# Editing a nanobody against a STAS/SEC14 domain-containing protein

The target is a STAS/SEC14 domain-containing protein from Alphaproteobacteria, possibly a single domain of it.

Target sequence: MKHAGFEIEIDRDRDILTLRYVGTLTFDVAQRALETCFSDPAVTASTLVLLDTTSAHVHEIDVSWLRRYQAYKDARGYPPQLTALVVSRYEGNQLLGQLWAAMRAMKTPESAGVFTDEQAAIDWLLERRVTPMSATMSA

Starting nanobody, numbered sequentially along the chain: QVQLQESGGGLVQPGGSLRLSCAASGSTSGILAYGWYRQPPGKQREWVATIYVFGGTEYADSVKGRFAISRDNAKNTVYLQMNDLKPEDTAVYYCNADTLYGESWGQGTQVTVSS

The two are predicted to dock like this:
């Protein structure tokens, strides 16, 4: 489904949510994407997330932006999800990915991966879903 | 909470060097980035350099090639090596720590570059 600034697809067989940002990734766009994703009853804490910023302009994203984003998620009670971020090969985008992954590791260890290849990201998500520590503890 | 304490400022001649230190204490495991900022006399505070938790660095154009930010994780200390100092580098220099929950600032250290 196409929205202003992002696209969402849900693969119900594999339980993968694909979120693709397109154009300038402002906080308003990111907020609307979160609200759209979490309003869908198919999206849960166990949903695998493929997050694609390869077609997005992310120059405005820094520590302050990411902190605000995480605070918004916390305030809404949005659960952490195993997430693979696909970034473009440009150095600035890879730096942002490293920062994002470091932030995620401080809240939820091993819940995030950064990739420049979408298929590698998908493979990583599927491999880690098979042996998650939280799934074992929930049973 | 993170507490920051700057040191190493002083008076130096043009072309000289100084090394600023910023010792961090408290809840330092949550720091995503350290930064140096400066406030020249009568001007707004401006960004100088950043070092990220993963080691990457960034610099303002006005200090590239002259200043180097680094850190010692074992001591929770960030350094700013300032070389080839110029009168326009005169400012109060502030250390900043960016965390998942907010920013922390030091009280600043004065650097004066004067003949």
């Amino acid at each position: 489904m196409k929205h202003a600034g992002f696209e969402i697809e849900i693969d119900r067989d594999r339980d993968i949510l694909t979120l693709r940002y397109v154009g300038t990734l402002t906080f308003d766009v990111a907020q609307r994407a979160l609200e759209t994703c979490f309003s869908d009853p198919a999206v849960t804490a166990s949903t695998l997330v493929l997050l694609d910023t390869t077609s997005a302009h992310v120059h405005e994203i820094d520590v302050s932006w990411l902190r605000r984003y995480q605070a918004y998620k916390d305030a809404r009670g949005y659960p952490p999800q195993l997430t693979a971020l696909v970034v473009s090969r440009y150095e600035g985008n890879q730096l942002l990915g490293q920062l994002w992954a470091a932030m995620r590791a401080m809240k939820t260890p091993e819940s995030a991966g950064v990739f420049t290849d979408e298929q590698a990201a998908i493979d990583w998500l599927l491999e880690r879903r098979v042996t998650p520590m939280s799934a074992t503890m929930s049973a | 909470q993170v507490q920051l304490q700057e040191s190493g400022g002083g008076l130096v001649q043009p072309g000289g060097s100084l090394r600023l230190s910023c010792a961090a204490s408290g809840s330092t495991s949550g720091i995503l980035a350290y930064g140096w900022y400066r406030q020249p006399p009568g001007k707004q505070r401006e960004w100088v350099a950043t070092i990220y938790v993963f080691g990457g660095t960034e610099y303002a154009d006005s200090v590239k090639g002259r200043f180097a930010i680094s850190r010692d994780n074992a001591k929770n200390t960030v350094y700013l090596q300032m070389n080839d100092l110029k009168p326009e580098d005169t400012a109060v220099y502030y250390c900043n720590a960016d965390t998942l929950y907010g920013e922390s600032w030091g009280q600043g250290t004065q650097v004066t570059v004067s003949s």

All structures and binding effects described here are computed, and none has been measured.

## 1. Glu58Asp

Problem: Glu58, in the binder's CDR2, rests against the target's Leu95. What happens when Glu58Asp shortens this acidic side chain?

Solution: The score is about level, and the starting sequence remains the working design. The mutant cannot be placed reliably on the target, so its contacts are unknown. Keeping the charge while trimming its reach brings no predicted gain.

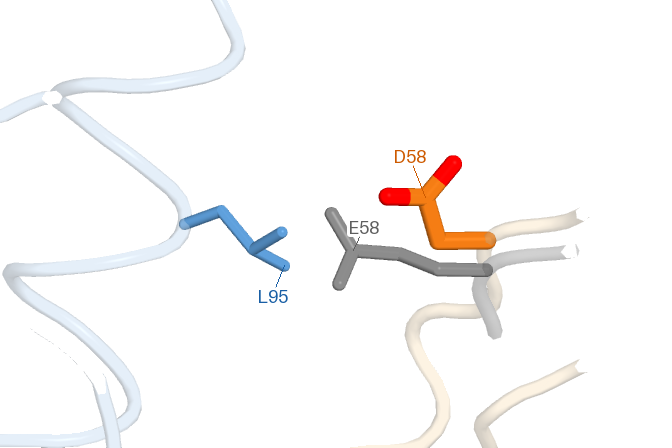
Glu58Asp beside target Leu95, with the old side chain in gray, the new one in orange and target residues in blue. These views use one predicted model apiece and draw its polar contacts as dashes; a bond that most other predictions lack is treated as absent in the text.

## 2. Leu100Phe

Problem: Leu100, in CDR3, lies against the target's Met103 and Lys107. How does Leu100Phe, a larger hydrophobic residue, compare?

Solution: It is disfavored by the calculation and is dropped. No dependable binding geometry emerges. A flat, rigid ring may fit this spot less well than leucine's branched chain.

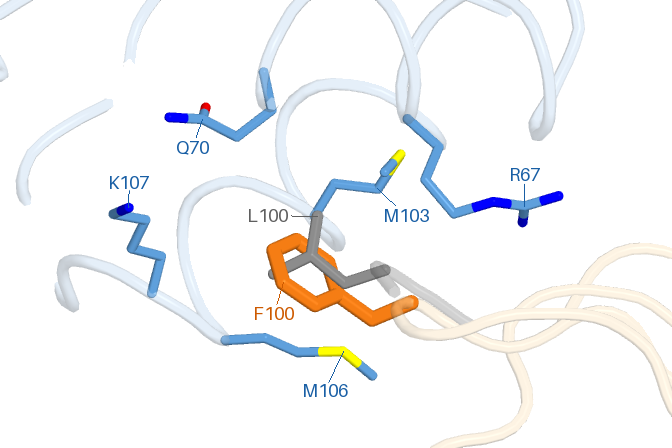
Leu100Phe with target Arg67, Gln70, Met103, Met106 and Lys107.

## 3. Glu58Lys

Problem: Glu58Lys reverses the charge of the CDR2 residue that leans on target Leu95. What does the reversal do?

Solution: This mutant outperforms the start in silico by a wide margin and becomes the working design. Lys58 only grazes Leu95, so direct contacts do not explain the gain. Since aspartate changed little, one inference is that a positive charge suits the surroundings better than a negative one.

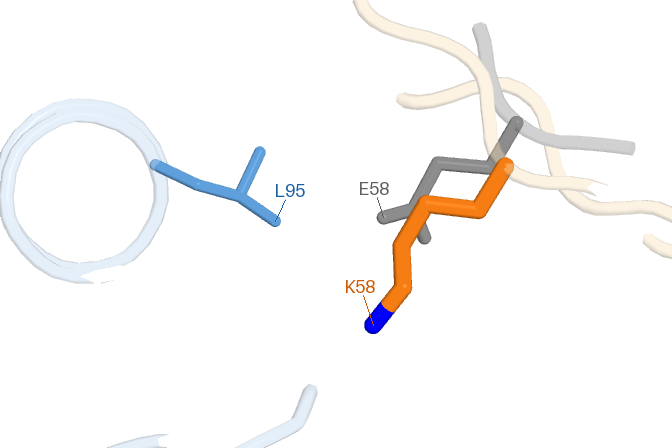
Glu58Lys next to target Leu95.

## 4. Tyr52Gln

Problem: Tyr52, in CDR2, sits against Leu95 and Leu99 on a target helix. How does the polar, nonaromatic Tyr52Gln fare?

Solution: It is far inferior by the score and is discarded. Its position on the target is uncertain. Glutamine probably cannot replace the broad ring that covers the leucines.

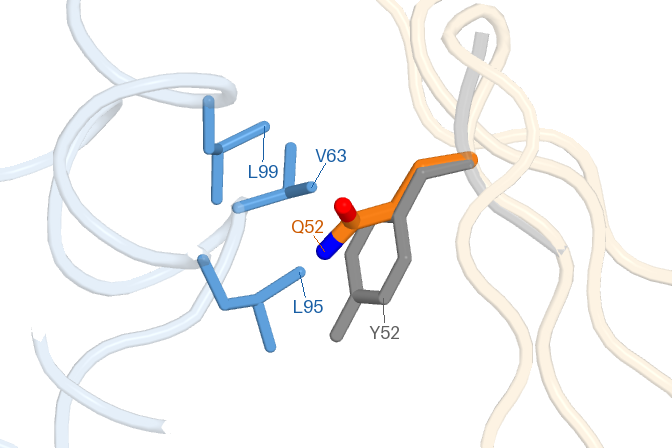
Tyr52Gln laid onto the earlier design's pose, with target Val63, Leu95 and Leu99.

## 5. Phe54Tyr

Problem: Phe54, also in CDR2, touches the target's Leu95, Gln98 and Leu99. What follows when Phe54Tyr adds a hydroxyl to the ring?

Solution: The mutant underperforms in silico, so Phe54 stays. Tyr54 still meets Gln98 and now reaches target Ala102, but it leaves both leucines. The hydroxyl seems to shift the ring off the hydrophobic surface it was covering.

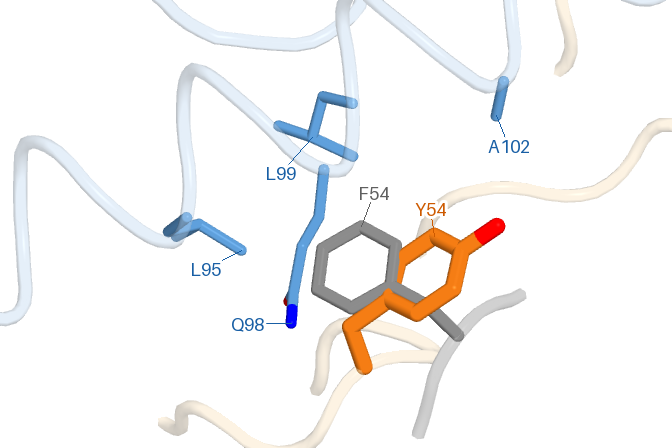
Phe54Tyr among target Leu95, Gln98, Leu99 and Ala102.

## 6. Ala33Asn

Problem: Ala33, in CDR1, just brushes the target's Val63. What is the effect of Ala33Asn, which is larger and polar?

Solution: The calculation strongly disfavors it, and it is set aside. No convincing complex is predicted. Asparagine may crowd the site or bury a polar group beside the valine, though so light an original contact offers little evidence.

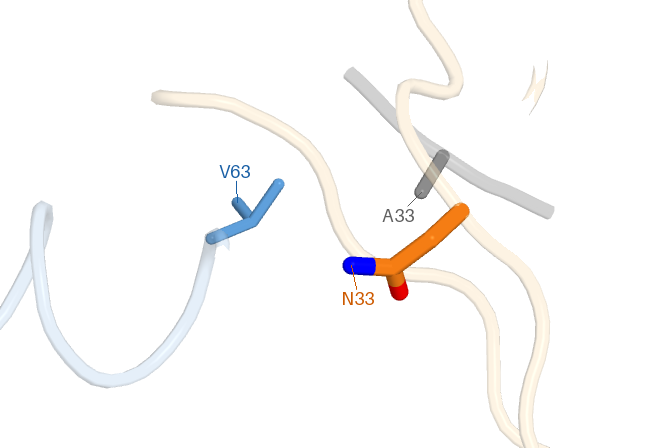
Ala33Asn near target Val63.

## 7. Tyr52Val

Problem: Tyr52Val puts a small hydrophobic side chain where the binder's ring meets target Leu95 and Leu99. How does it compare?

Solution: Valine is far inferior by the score, and Tyr52 is kept. The mutant finds no well-defined pose. Hydrophobicity alone appears insufficient, perhaps because valine is too short to span the leucines.

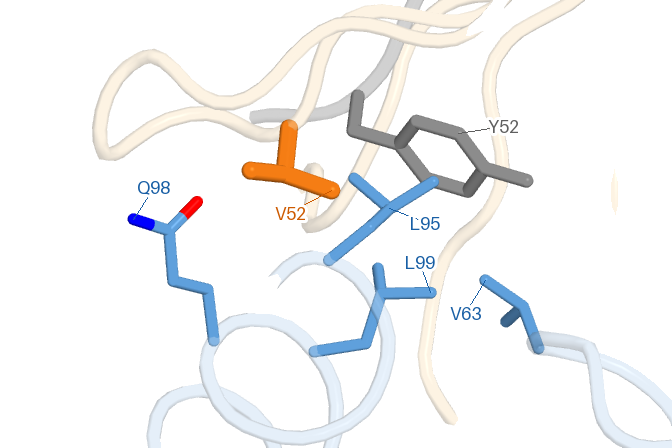
Tyr52Val with target Val63, Leu95, Gln98 and Leu99.

## 8. Tyr52Lys

Problem: Tyr52Lys offers target Leu95 and Leu99 a long, flexible chain with a charged tip in place of the ring. What results?

Solution: It underperforms badly in silico and is not retained. The prediction cannot settle on a placement. Lysine has length, but it likely lacks the flat face needed to cover this patch.

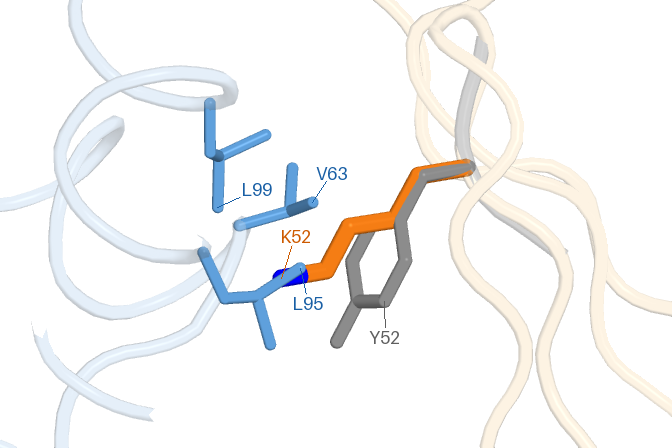
Tyr52Lys superimposed on the earlier design's pose, with target Val63, Leu95 and Leu99.

## 9. Asp98Thr

Problem: The binder's Asp98, in CDR3, touches target Val63 and forms a salt bridge with target Arg67. How does the small, neutral Asp98Thr do?

Solution: It is heavily disfavored by the calculation, so Asp98 remains. The modelled complex is unreliable. Threonine cannot pair charges with arginine, which is the probable cost.

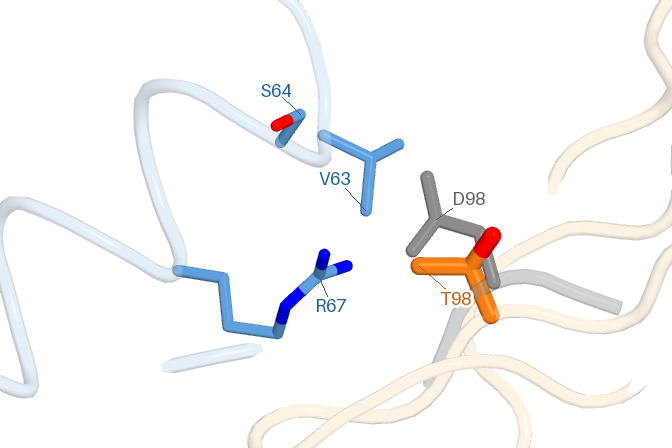
Asp98Thr facing target Val63, Ser64 and Arg67.

## 10. Ser29Gln

Problem: Ser29, in CDR1, makes only glancing contact with target Met106. What does the longer Ser29Gln change?

Solution: The calculation hardly distinguishes the two, and the working design keeps serine. Gln29 is just as marginal against Met106, suggesting that this position lies at the fringe of the interface.

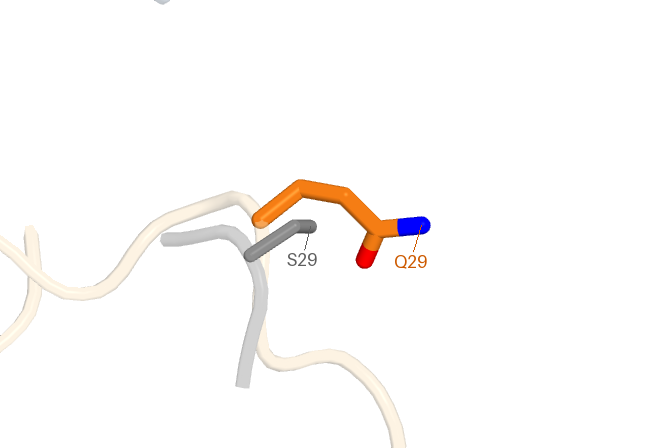
Ser29Gln, with no target residue close enough to be drawn.

## 11. Gly30Met

Problem: The neighboring Gly30 also skims target Met106. What happens when Gly30Met supplies a hydrophobic side chain?

Solution: The mutant performs about the same in silico and is not adopted. Met30 still scarcely reaches Met106. The added side chain apparently finds little surface to bury.

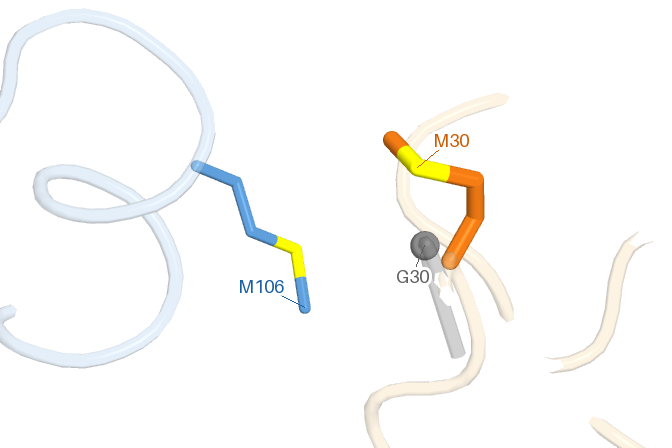
Gly30Met near target Met106.

## 12. Gly102Gln

Problem: Gly102, in CDR3, has only slight contact with target Arg67. How does Gly102Gln affect the design?

Solution: It is superior by the score and joins Lys58 in the working design. Gln102 itself remains barely in touch with Arg67, but contacts appear elsewhere. The binder's Lys58 forms a salt bridge with target Asp62, its Glu103 forms one with target Arg67, and its Leu100 meets target Leu66. The benefit therefore looks indirect: replacing a flexible glycine may settle CDR3 and adjust how the nanobody sits.

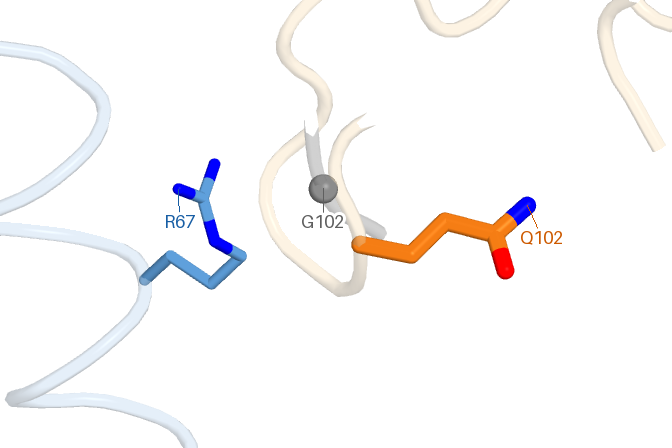
Gly102Gln beside target Arg67.

## 13. Asp98Leu

Problem: Asp98Leu replaces the binder's acid, which touches target Val63 and pairs with target Arg67, with a hydrophobic side chain of similar shape. How does the exchange turn out?

Solution: The mutant is far inferior by the score and is left behind. It yields no trustworthy pose. Any packing that leucine could offer Val63 seems unable to make up for the missing charge.

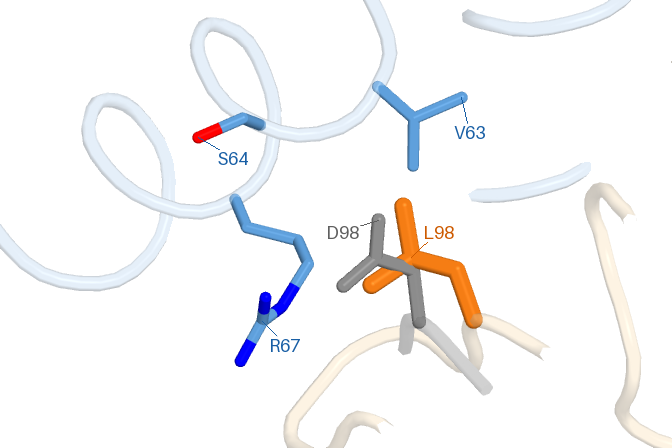
Asp98Leu with target Val63, Ser64 and Arg67.

## 14. Phe54Ser

Problem: Phe54Ser swaps the ring lying on target Leu95, Gln98 and Leu99 for a small polar group. What is the outcome?

Solution: The calculation disfavors it sharply, and phenylalanine is retained. Where the mutant binds is unclear. Taken with the milder loss for tyrosine, this suggests that the site prefers a large, wholly nonpolar ring.

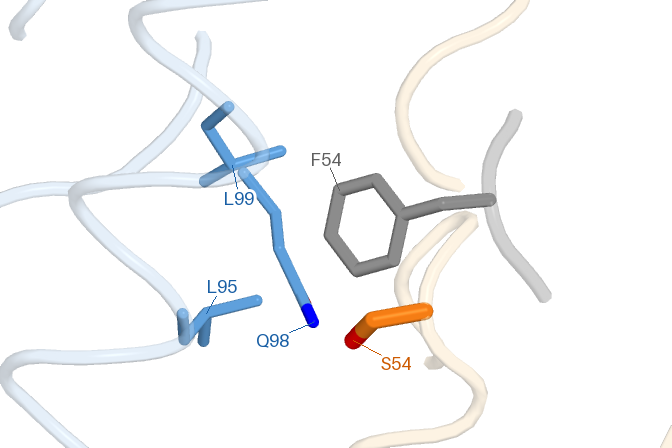
Phe54Ser with target Leu95, Gln98 and Leu99.

## 15. Leu100Ser

Problem: In the working design, Leu100 contacts the target's Leu66, Gln70 and Met103. How does Leu100Ser fare?

Solution: It underperforms in silico by a large margin, so Leu100 stays. Ser100 touches only Met103, and the salt bridge between binder Lys58 and target Asp62 disappears too. Leucine probably anchors the loop against both target helices, with serine too small and phenylalanine the wrong shape.

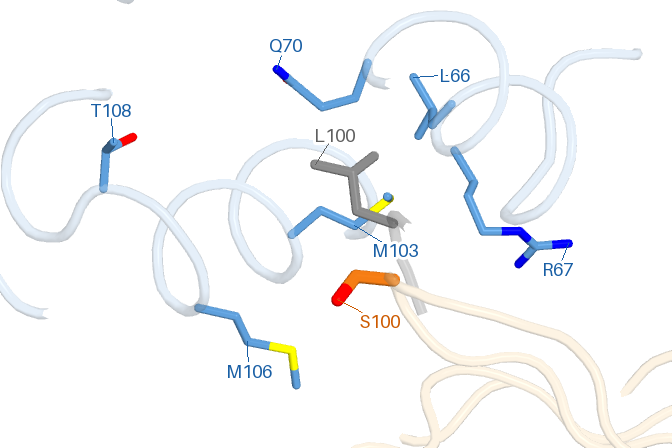
Leu100Ser among target Leu66, Arg67, Gln70, Met103, Met106 and Thr108.

## 16. Asp98Trp

Problem: Asp98Trp places a large aromatic ring where the binder's aspartate meets target Val63 and Arg67. What does the calculation make of it?

Solution: Tryptophan is strongly disfavored and is not carried forward. No clear docking arrangement is found. Aromatic rings can stack against arginine, but here the lost charge, and perhaps the bulk, seem to matter more.

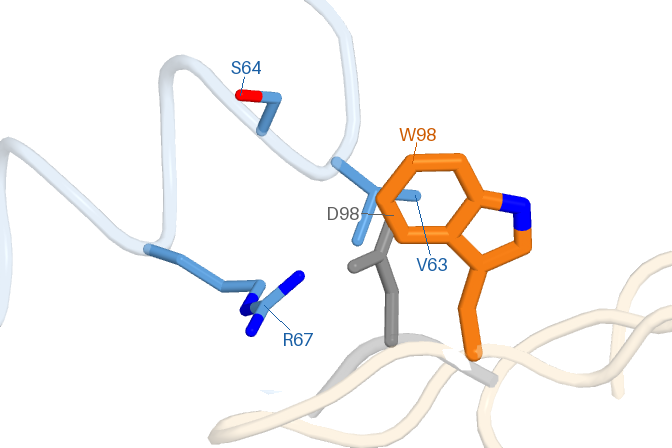
Asp98Trp opposite target Val63, Ser64 and Arg67.

## 17. Asp98Glu

Problem: Asp98Glu lengthens the acid that touches target Val63 and pairs with target Arg67. What does an extra methylene do?

Solution: The mutant is favored by the calculation and becomes the working design. Glu98 keeps both the Val63 contact and the salt bridge, while a backbone hydrogen bond between binder Thr99 and target Arg67 is lost. The contacts alone do not account for the gain, though the longer chain may reach the arginine more comfortably. Only acidic residues have fared well here.

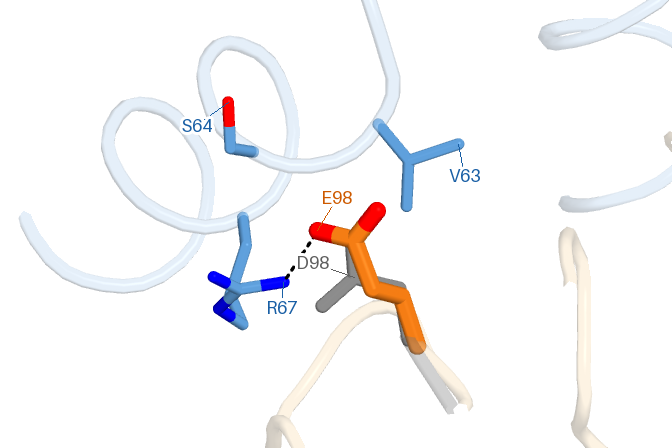
Asp98Glu with target Val63, Ser64 and Arg67.

## 18. Tyr52Asn

Problem: Tyr52 now lies against target Asp62, Leu95 and Leu99, and hydrogen bonds to Asp62. How does Tyr52Asn, a shorter hydrogen-bond donor, compare?

Solution: It is far inferior by the score, and the working design stands. Its binding mode is left unresolved. Like glutamine, valine and lysine, asparagine presumably cannot cover the leucines as the ring does, and it may also fall short of Asp62.

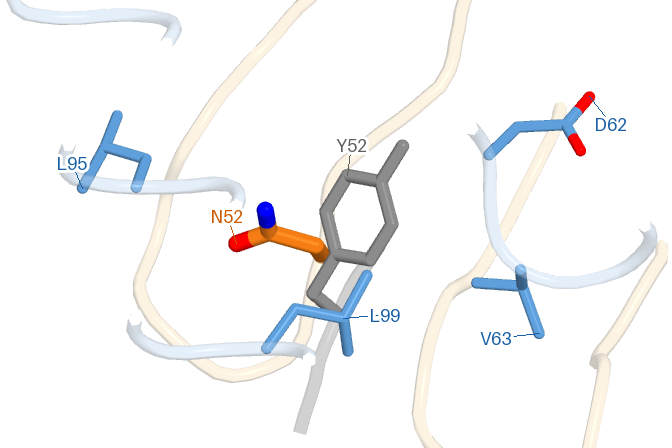
Tyr52Asn with target Asp62, Val63, Leu95 and Leu99.

## The final design

The best design overall carries Glu58Lys, Asp98Glu and Gly102Gln. It far outperforms the start in silico, although its predicted interface is only moderately confident.

Final sequence: QVQLQESGGGLVQPGGSLRLSCAASGSTSGILAYGWYRQPPGKQREWVATIYVFGGTKYADSVKGRFAISRDNAKNTVYLQMNDLKPEDTAVYYCNAETLYQESWGQGTQVTVSS

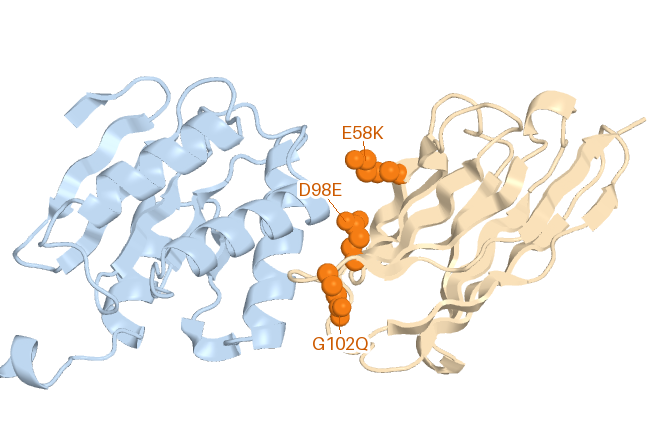
The whole final complex, with the target in pale blue, the binder in pale orange and the side chains that differ from the start as orange spheres.

## What this target wants from a binder

The predictions favor hydrophobic packing across two target helices, supported by matched charges. In CDR2, they favor Tyr52 and Phe54 over the target's Leu95 and Leu99, with the tyrosine also hydrogen bonding to target Asp62. In CDR3, they favor Leu100 against target Leu66, Gln70 and Met103. The binder's Leu32, Val53 and Tyr101 add packing, but were never varied.

For charge, the predictions favor lysine at binder position 58, near target Asp62, and an acid at binder position 98, preferably glutamate, facing target Arg67. Binder Glu103 also pairs with that arginine. Glutamine is preferred to glycine at binder position 102, apparently for its effect on other contacts.

The edits to avoid, by these predictions, are removing the ring at binder position 52 or 54, adding a hydroxyl to Phe54, neutralizing position 98, replacing Leu100 with serine or phenylalanine, and putting asparagine at position 33. The larger side chains tried at positions 29 and 30 make little computed difference.